Binding the chaperone SpaK, one mutant at a time

The surface this binder covers on SpaK, a chaperone of the bacterial SPI-1 type III secretion system, includes an exposed strand edge, a hydrophobic patch between strands and helices, and part of the N-terminal region. The binder is an 88-residue miniprotein with three strands and two helices.

Target sequence: MNIDIAAVLRQSLLLSGVNEKLLEDFDGHSTIALDFEDDVSICIDVIDEDVWIWNGVADENANLVSQRGALLLEKLMQGCAFARGGQLMLSTQDGEIVLKGMIHPEFLQSPERFIEALNEFYASVKDMRKSLQ

Starting binder: RRRKRIRIRVEVEEVEGPDGERVFYIRIRFYRVDEETGEEEEVAVLEFETPYDPEEVFRFVYEVLLEEFGFSPIQAAIVVFELAAQMQ

This is the structural model for those sequences.
Amino acid sequence: MNIDIAAVLRQSLLLSGVNEKLLEDFDGHSTIALDFEDDVSICIDVIDEDVWIWNGVADENANLVSQRGALLLEKLMQGCAFARGGQLMLSTQDGEIVLKGMIHPEFLQSPERFIEALNEFYASVKDMRKSLQ
Amino acid sequence: RRRKRIRIRVEVEEVEGPDGERVFYIRIRFYRVDEETGEEEEVAVLEFETPYDPEEVFRFVYEVLLEEFGFSPIQAAIVVFELAAQMQ
């Protein structure tokens, strides 16, 4: 990597006072949200060494599960190679139906593998949300 | 609940340096989201340049985050994922 000395000095000034606190927030005390242009977010929780990813795909609705339960089950049963346990999960959390998974350690070995998992999760979120419209 | 929400936004610009050399200028903004209101407070901004190389920019950013800013491999990968989304 070619690093300009002036850029390094400028970055040092910008980092003054915040870098340690930011890194502490990444140590499992905060949910990290990545926003996309279609108003979809991927939420990431790092708890110890486990990486959970999730999205609230619908508001909790008493009729949604009874009306769409077979469809939802069919989608989950298709499986998910990047998820620990081989499939994603649905749950309710804070008034939402949440699609989530714990990323399999194989996908945590490199940034390329991790990005692959996130891209596949993003596609699954969009597919799930579209199906629940 | 004890969990707080950090939102990450990445901006990338192509700029011309003093010698006419093209570079990527990367700006990464971190926001804390207020649990009660949903309002965002910017709590950190990281800014740096990388060589202009669209095929290698993700590796450059990943390495800078690890080596210069002390990110873990997972934290750096999260930011690189957001960068990739912005460059589409």

Plausible as they may seem, all structures and binding effects here are computed predictions, not measurements. Every mutation is in the binder, and each mutant is compared with the parent, the best design so far.

Binder F69, in helix 1, rests on target Q11, while E82, in helix 2, grazes target L34 and D35. Is F69→L/E82→A predicted to favour or disfavour binding?

Result: It favours binding in the model and becomes the parent. L69 only brushes target V18 and L23, but A82 settles against target L34. Removing an acid from beside a leucine and an aspartate may help, though the two mutations are not separated.

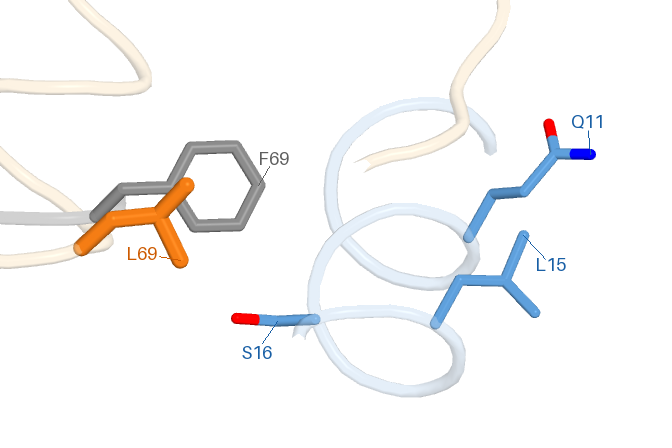
F69→L near target Q11, L15 and S16, with the old side chain gray, the new one orange and target residues blue. Each close-up shows one of several predicted models, with close polar atoms joined by dashes; the discussion ignores those that don't recur across predictions.

Binder E21, in strand 2, lightly meets target I3, and I78, in helix 2, packs against target I44 and F114. Claim: E21→Y/I78→E and the parent bind about equally. True or false?

Result: False; predicted binding is worse, and the parent stays. Y21 reaches target M1, and E78 lies against target I32, I44 and F114. Placing a charge among these hydrophobic side chains is the likely cost.

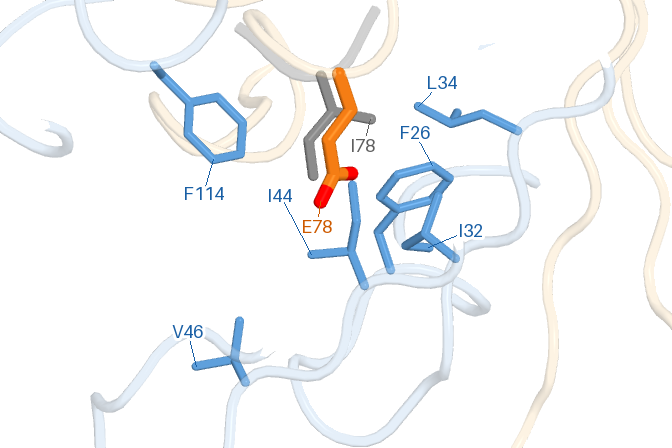
I78→E among target F26, I32, L34, I44, V46 and F114.

Binder I6, in strand 1, touches target D25 and I32 and pairs its backbone with target T31 and A33. A77, in helix 2, meets target P111 and F114. Which way does I6→A/A77→T shift affinity?

Result: Neither way; predicted affinity is about unchanged, so the parent stays. A6 keeps the pairing and touches target F26, while T77 adds target I115. Backbone hydrogen bonds do not require a large side chain, which may explain the tolerance.

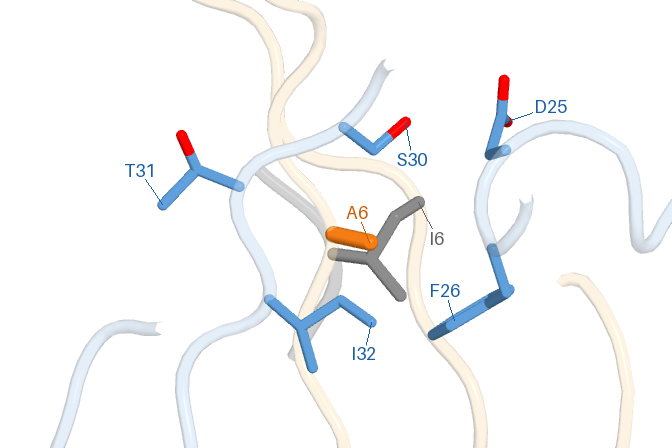
I6→A beside target D25, F26, S30, T31 and I32.

Binder R2, in the opening loop, has no stable contact, and E47, in strand 3, skims target Q11, S12 and L15. Should R2→K/E47→Q be considered a gain-of-binding variant?

Result: Yes, it is predicted to gain binding and becomes the parent. K2 remains free, but Q47 lies against target L14 and pairs backbones with it. Binder L46 and F48 now meet target L13, and E49 hydrogen-bonds to target S12. A better-seated third strand probably accounts for the gain.

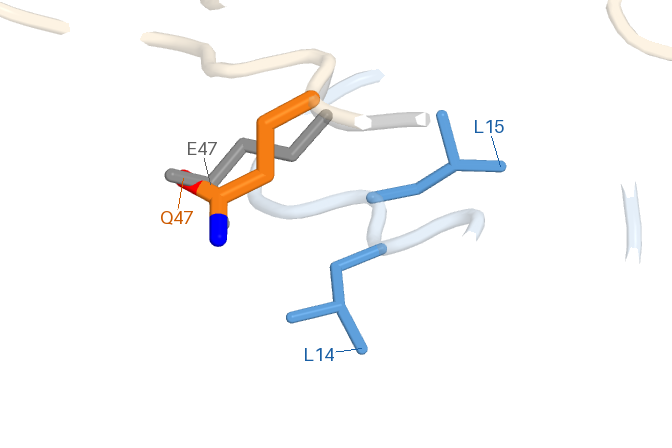
E47→Q next to target L14 and L15.

Binder I8, in strand 1, nestles among target F26, I32 and L34 and pairs with target A33. F48, in strand 3, covers target L13. Comment on whether I8→T/F48→Y favours or disfavours binding.

Result: It strongly disfavours predicted binding and is discarded. No reliable complex emerges, so new contacts cannot be read. Both mutations put a hydroxyl into hydrophobic packing, and either could be responsible.

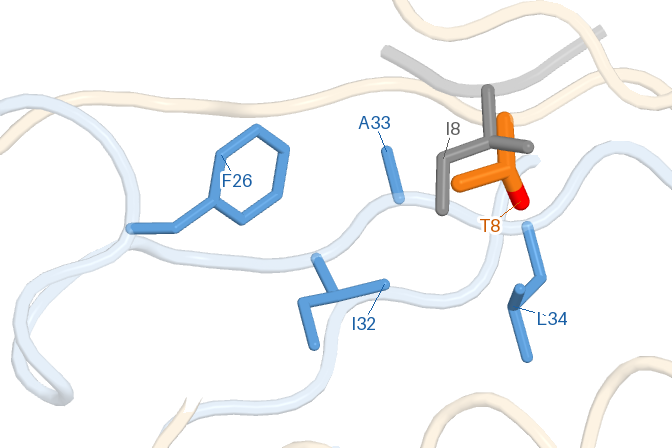
The site of I8→T, with target F26, I32, A33 and L34.

Binder R7, in strand 1, forms a salt bridge with target D35, and F48 sits on target L13. Claim: R7→N/F48→K binds about as well as the parent. True or false?

Result: False; predicted binding is far worse, with no trustworthy placement of the binder, and the parent stays. Asparagine cannot form the salt bridge, and lysine brings charge to a hydrophobic contact. Both mutants altering F48 fare very poorly, which suggests it matters, although neither changes it alone.

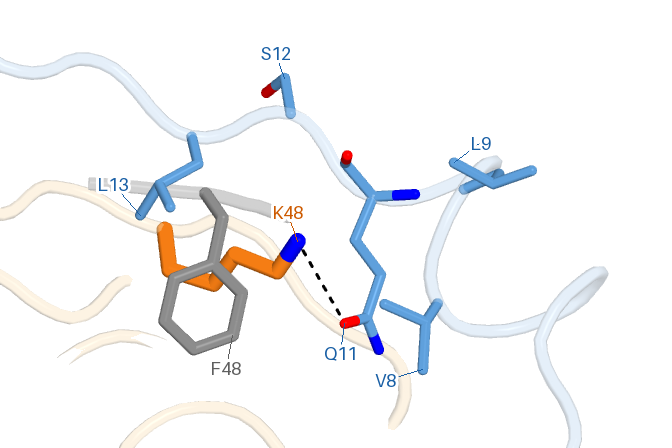
The site of F48→K, with target V8, L9, Q11, S12 and L13.

Binder E56, in helix 1, leans on target I5, and A85, in helix 2, on target F36. Predict the direction in which E56→R/A85→V shifts affinity.

Result: Upward; computed affinity rises, making this the parent. R56 still meets target I5, while V85 spans target F36 and Y122. The larger valine plausibly fills space between the aromatic rings. Elsewhere, binder I8 adds backbone pairing with target D35, and F48 reaches target L9.

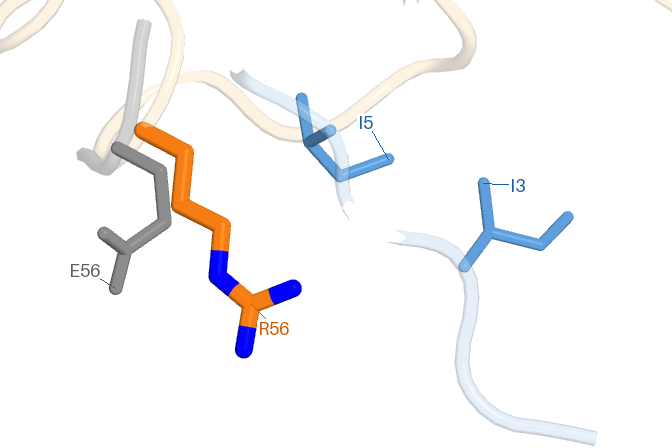
E56→R near target I3 and I5.

Binder R9, in strand 1, also makes a salt bridge with target D35, and L46, in strand 3, contacts target L13 and L15. Is R9→Y/L46→F a gain-of-binding variant?

Result: No, it loses binding in the prediction and is dropped. Y9 lies against target D35 and E37 without a positive charge to complement them, and F46 finds no new partners. The missing salt bridge is a reasonable explanation.

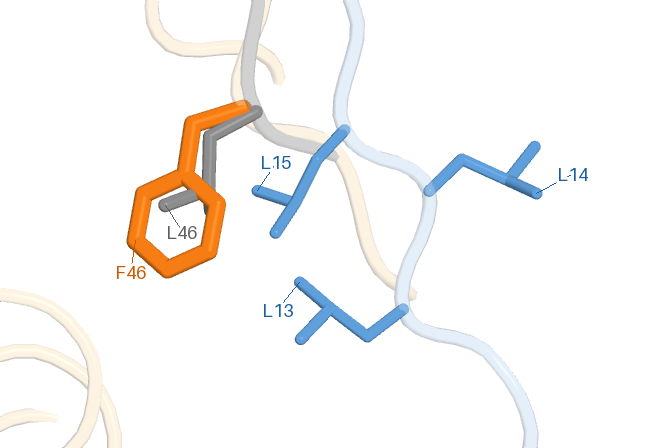
L46→F alongside target L13, L14 and L15.

Binder R5, in strand 1, touches target A33, and Q86, in helix 2, touches target E37. Does R5→I/Q86→E favour or disfavour binding?

Result: It favours predicted binding and is carried forward. Binder I5 makes only faint contact with target T31 and A33. E86 packs against target F36 and E37 and hydrogen-bonds to the latter's backbone. These additions may outweigh bringing two acids together.

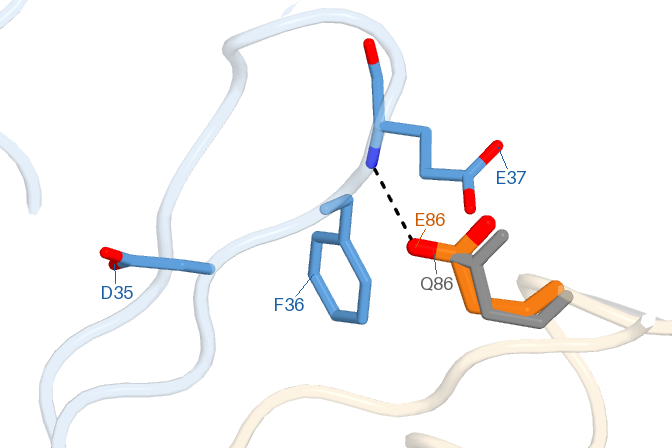
Q86→E beside target D35, F36 and E37.

Binder E49, in strand 3, hydrogen-bonds to target S12, and F60, in helix 1, lies on target L9 and R10. Claim: E49→D/F60→K and the parent bind about equally. True or false?

Result: False; the mutant is expected to bind worse and is set aside. D49 loses the bond and just grazes target V8, while K60 shifts to target I5. Losing either the hydrogen bond or the aromatic packing could explain this.

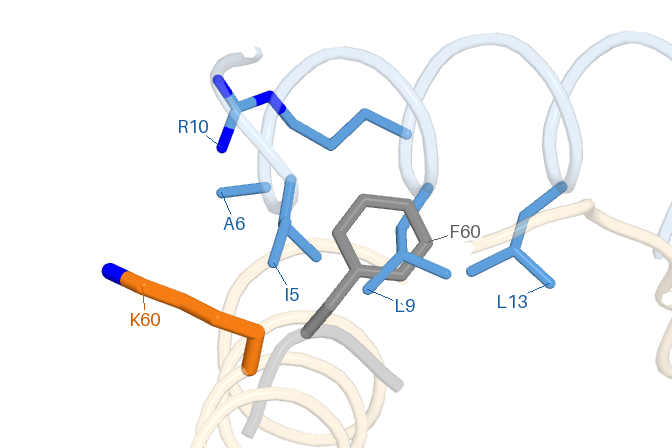
F60→K with target I5, A6, L9, R10 and L13.

Binder V64, in helix 1, brushes target R10 and L13, while F71, in the loop between the helices, packs against target V18, L23 and F26. Which way does V64→A/F71→G move affinity?

Result: Downward; predicted affinity drops, and the parent stays. A64 contacts target L13, but G71 retains only a trace of contact with target F26. Removing the ring probably leaves this hydrophobic patch poorly covered.

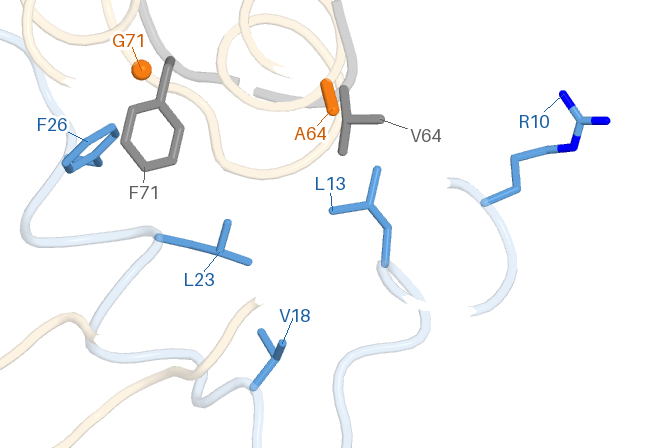
F71→G and V64→A with target R10, L13, V18, L23 and F26.

Binder V43, in strand 3, skirts target S16, G17 and L22, and E49 bonds to target S12. Should V43→I/E49→H count as a gain-of-binding variant?

Result: No, the predicted effect is neutral, and the parent stays. I43 reaches target L22, and H49 preserves the packing and hydrogen bond with target S12. Position 49 therefore seems not to need a negative charge.

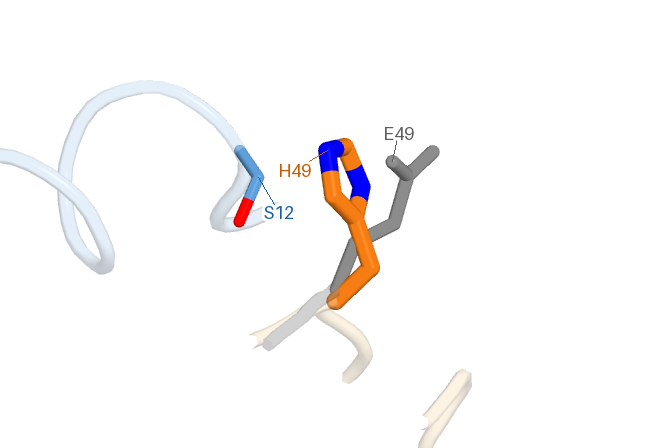
E49→H next to target S12.

Binder F81, in helix 2, is surrounded by target L34, F36, I42, I115, L118, N119 and Y122. E86 holds target F36 and E37. Comment on how F81→Y/E86→G affects binding.

Result: It disfavours binding in the model and is not kept. Y81 hydrogen-bonds to target N119 and touches target F114, but loses target I42 and Y122. G86 has no lasting contact. The hydroxyl may fit poorly in this largely hydrophobic pocket, or the loss of E86 may dominate.

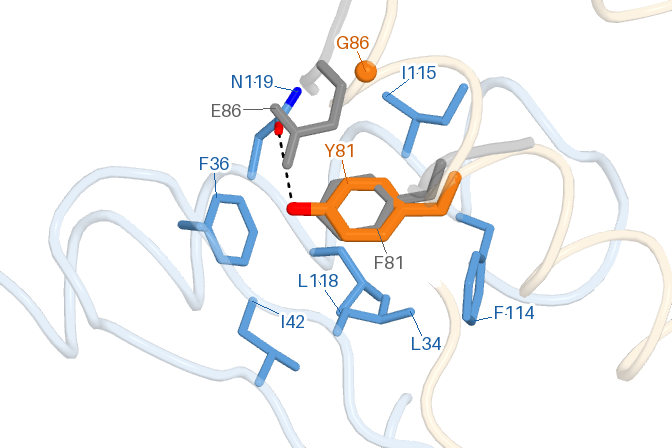
F81→Y and E86→G, with target L34, F36, I42, F114, I115, L118 and N119.

Binder K4, just before strand 1, pairs its backbone with target T31, and I74, in helix 2, meets target F114. Claim: K4→P/I74→M matches the parent in binding. True or false?

Result: False; it is predicted to bind better and becomes the parent. P4 keeps the backbone bond, and M74 reaches target V51 as well as F114. Proline may stiffen the approach to the strand, while flexible methionine may fill the hydrophobic surface more fully.

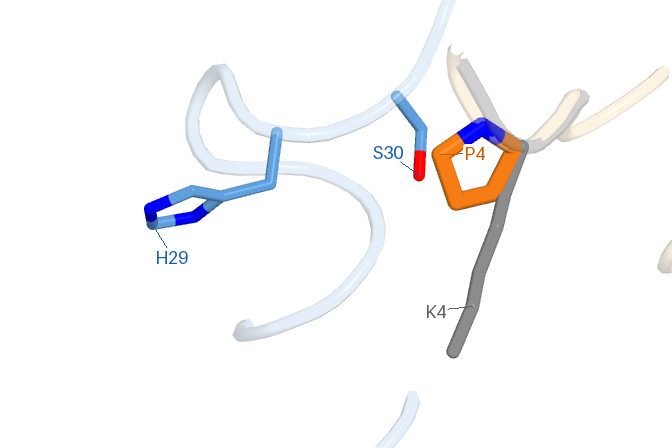
K4→P near target H29 and S30.

Binder E49 still bonds to target S12, and V79, in helix 2, touches target F26. Predict how E49→D/V79→Y shifts affinity.

Result: Downward; modelled affinity falls, and the parent stays. Neither new residue holds a stable contact, and binder V45 loses its pairing with target S16. Both mutants containing D49 lose the S12 bond that histidine preserves, hinting that aspartate unsettles strand 3, though bulky Y79 may contribute.

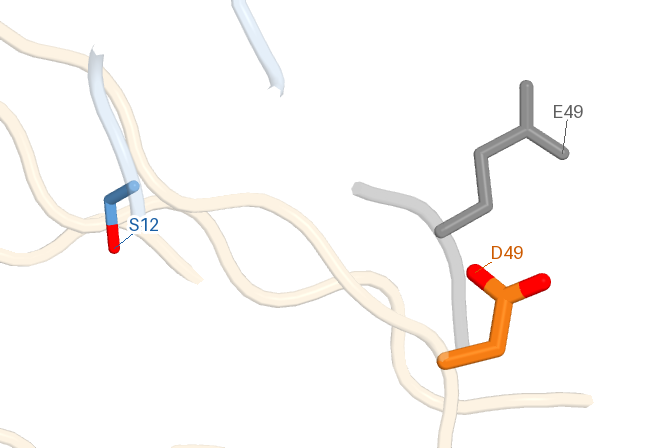
E49→D near target S12.

Binder R9 bridges to target D35, and F60 now rests on target I5 and A6. Is R9→Q/F60→Y a gain-of-binding variant?

Result: No, it is predicted to lose binding and is discarded. Y60 keeps the same partners, whereas Q9 hardly reaches target D35. As with tyrosine at position 9, the lost salt bridge is the likelier cause.

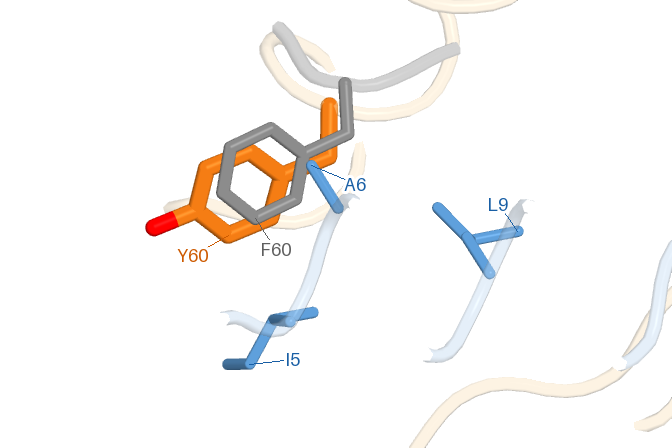
F60→Y beside target I5, A6 and L9.

Binder Q75, in helix 2, lies against target F26, and E86 packs against target F36 and E37, bonding to the E37 backbone. Does Q75→L/E86→L favour or disfavour binding?

Result: It disfavours predicted binding, so the parent stays. L75 keeps its partner, but L86 only skims target E37. Like glycine, leucine lacks a side chain able to hydrogen-bond, which may explain both declines.

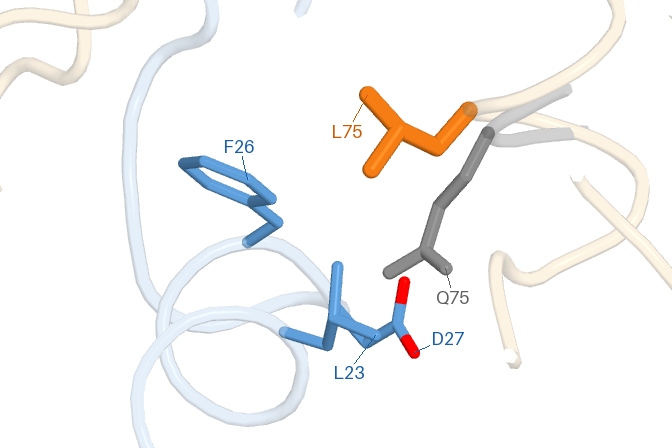
Q75→L near target L23, F26 and D27.

Binder R7 forms its salt bridge with target D35, and V43 lightly touches target S16, G17 and L22. Claim: R7→K/V43→I and the parent bind about equally. True or false?

Result: True, about equally in the prediction, and the parent stays. K7 maintains the salt bridge, and I43 remains peripheral. Either positive side chain appears to serve at position 7.

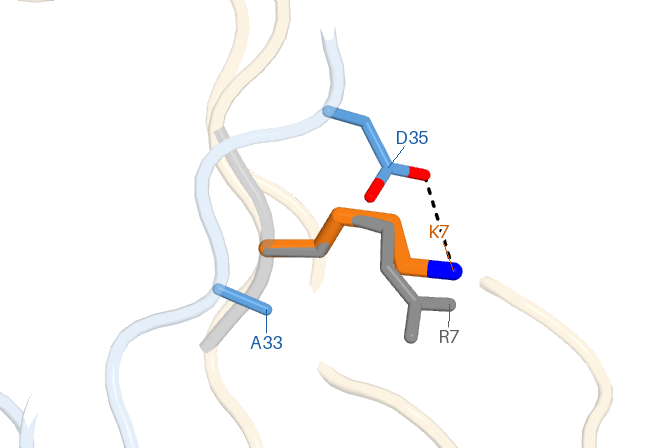
R7→K beside target A33 and D35.

The best design overall carries R2→K, K4→P, R5→I, E47→Q, E56→R, F69→L, I74→M, E82→A, A85→V and Q86→E. It is predicted to bind far better than the starting binder, with a confidently modelled interface.

Final binder: RKRPIIRIRVEVEEVEGPDGERVFYIRIRFYRVDEETGEEEEVAVLQFETPYDPERVFRFVYEVLLEELGFSPMQAAIVVFALAVEMQ

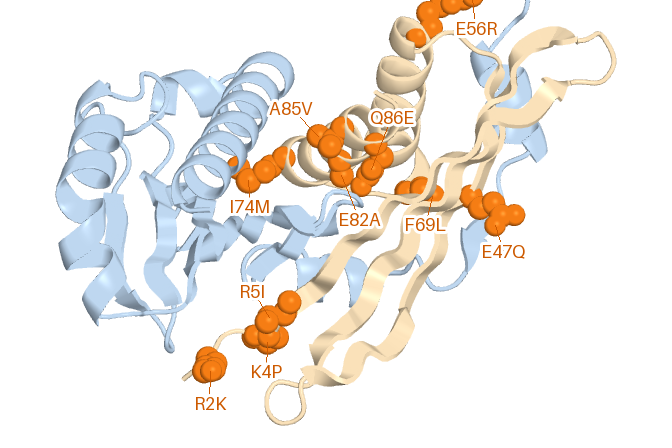
The final complex, with the target pale blue, the binder pale orange and side chains that differ from the start as orange spheres.

The predictions favor a binder that pairs backbones along two stretches: strand 1 and its lead-in with target T31, A33 and D35, and strand 3 with target L14 and S16. They favor positive side chains at binder positions 7 and 9, facing target D35, a residue at 49 that preserves the bond to target S12, and glutamate at 86 for the backbone of target E37.

Much of the remaining interface calls for hydrophobic side chains: binder I8 and F71 around target F26, F48 on target L9 and L13, M74 and I78 by target F114, and F81 and V85 against target F36 and Y122. Since mutations come in pairs, these individual preferences remain inferences. The predictions argue against adding charges or hydroxyls at the hydrophobic contacts of binder positions 8, 48, 60, 78 and 81, stripping the ring from 71, putting aspartate at 49, or giving up a salt bridge to target D35.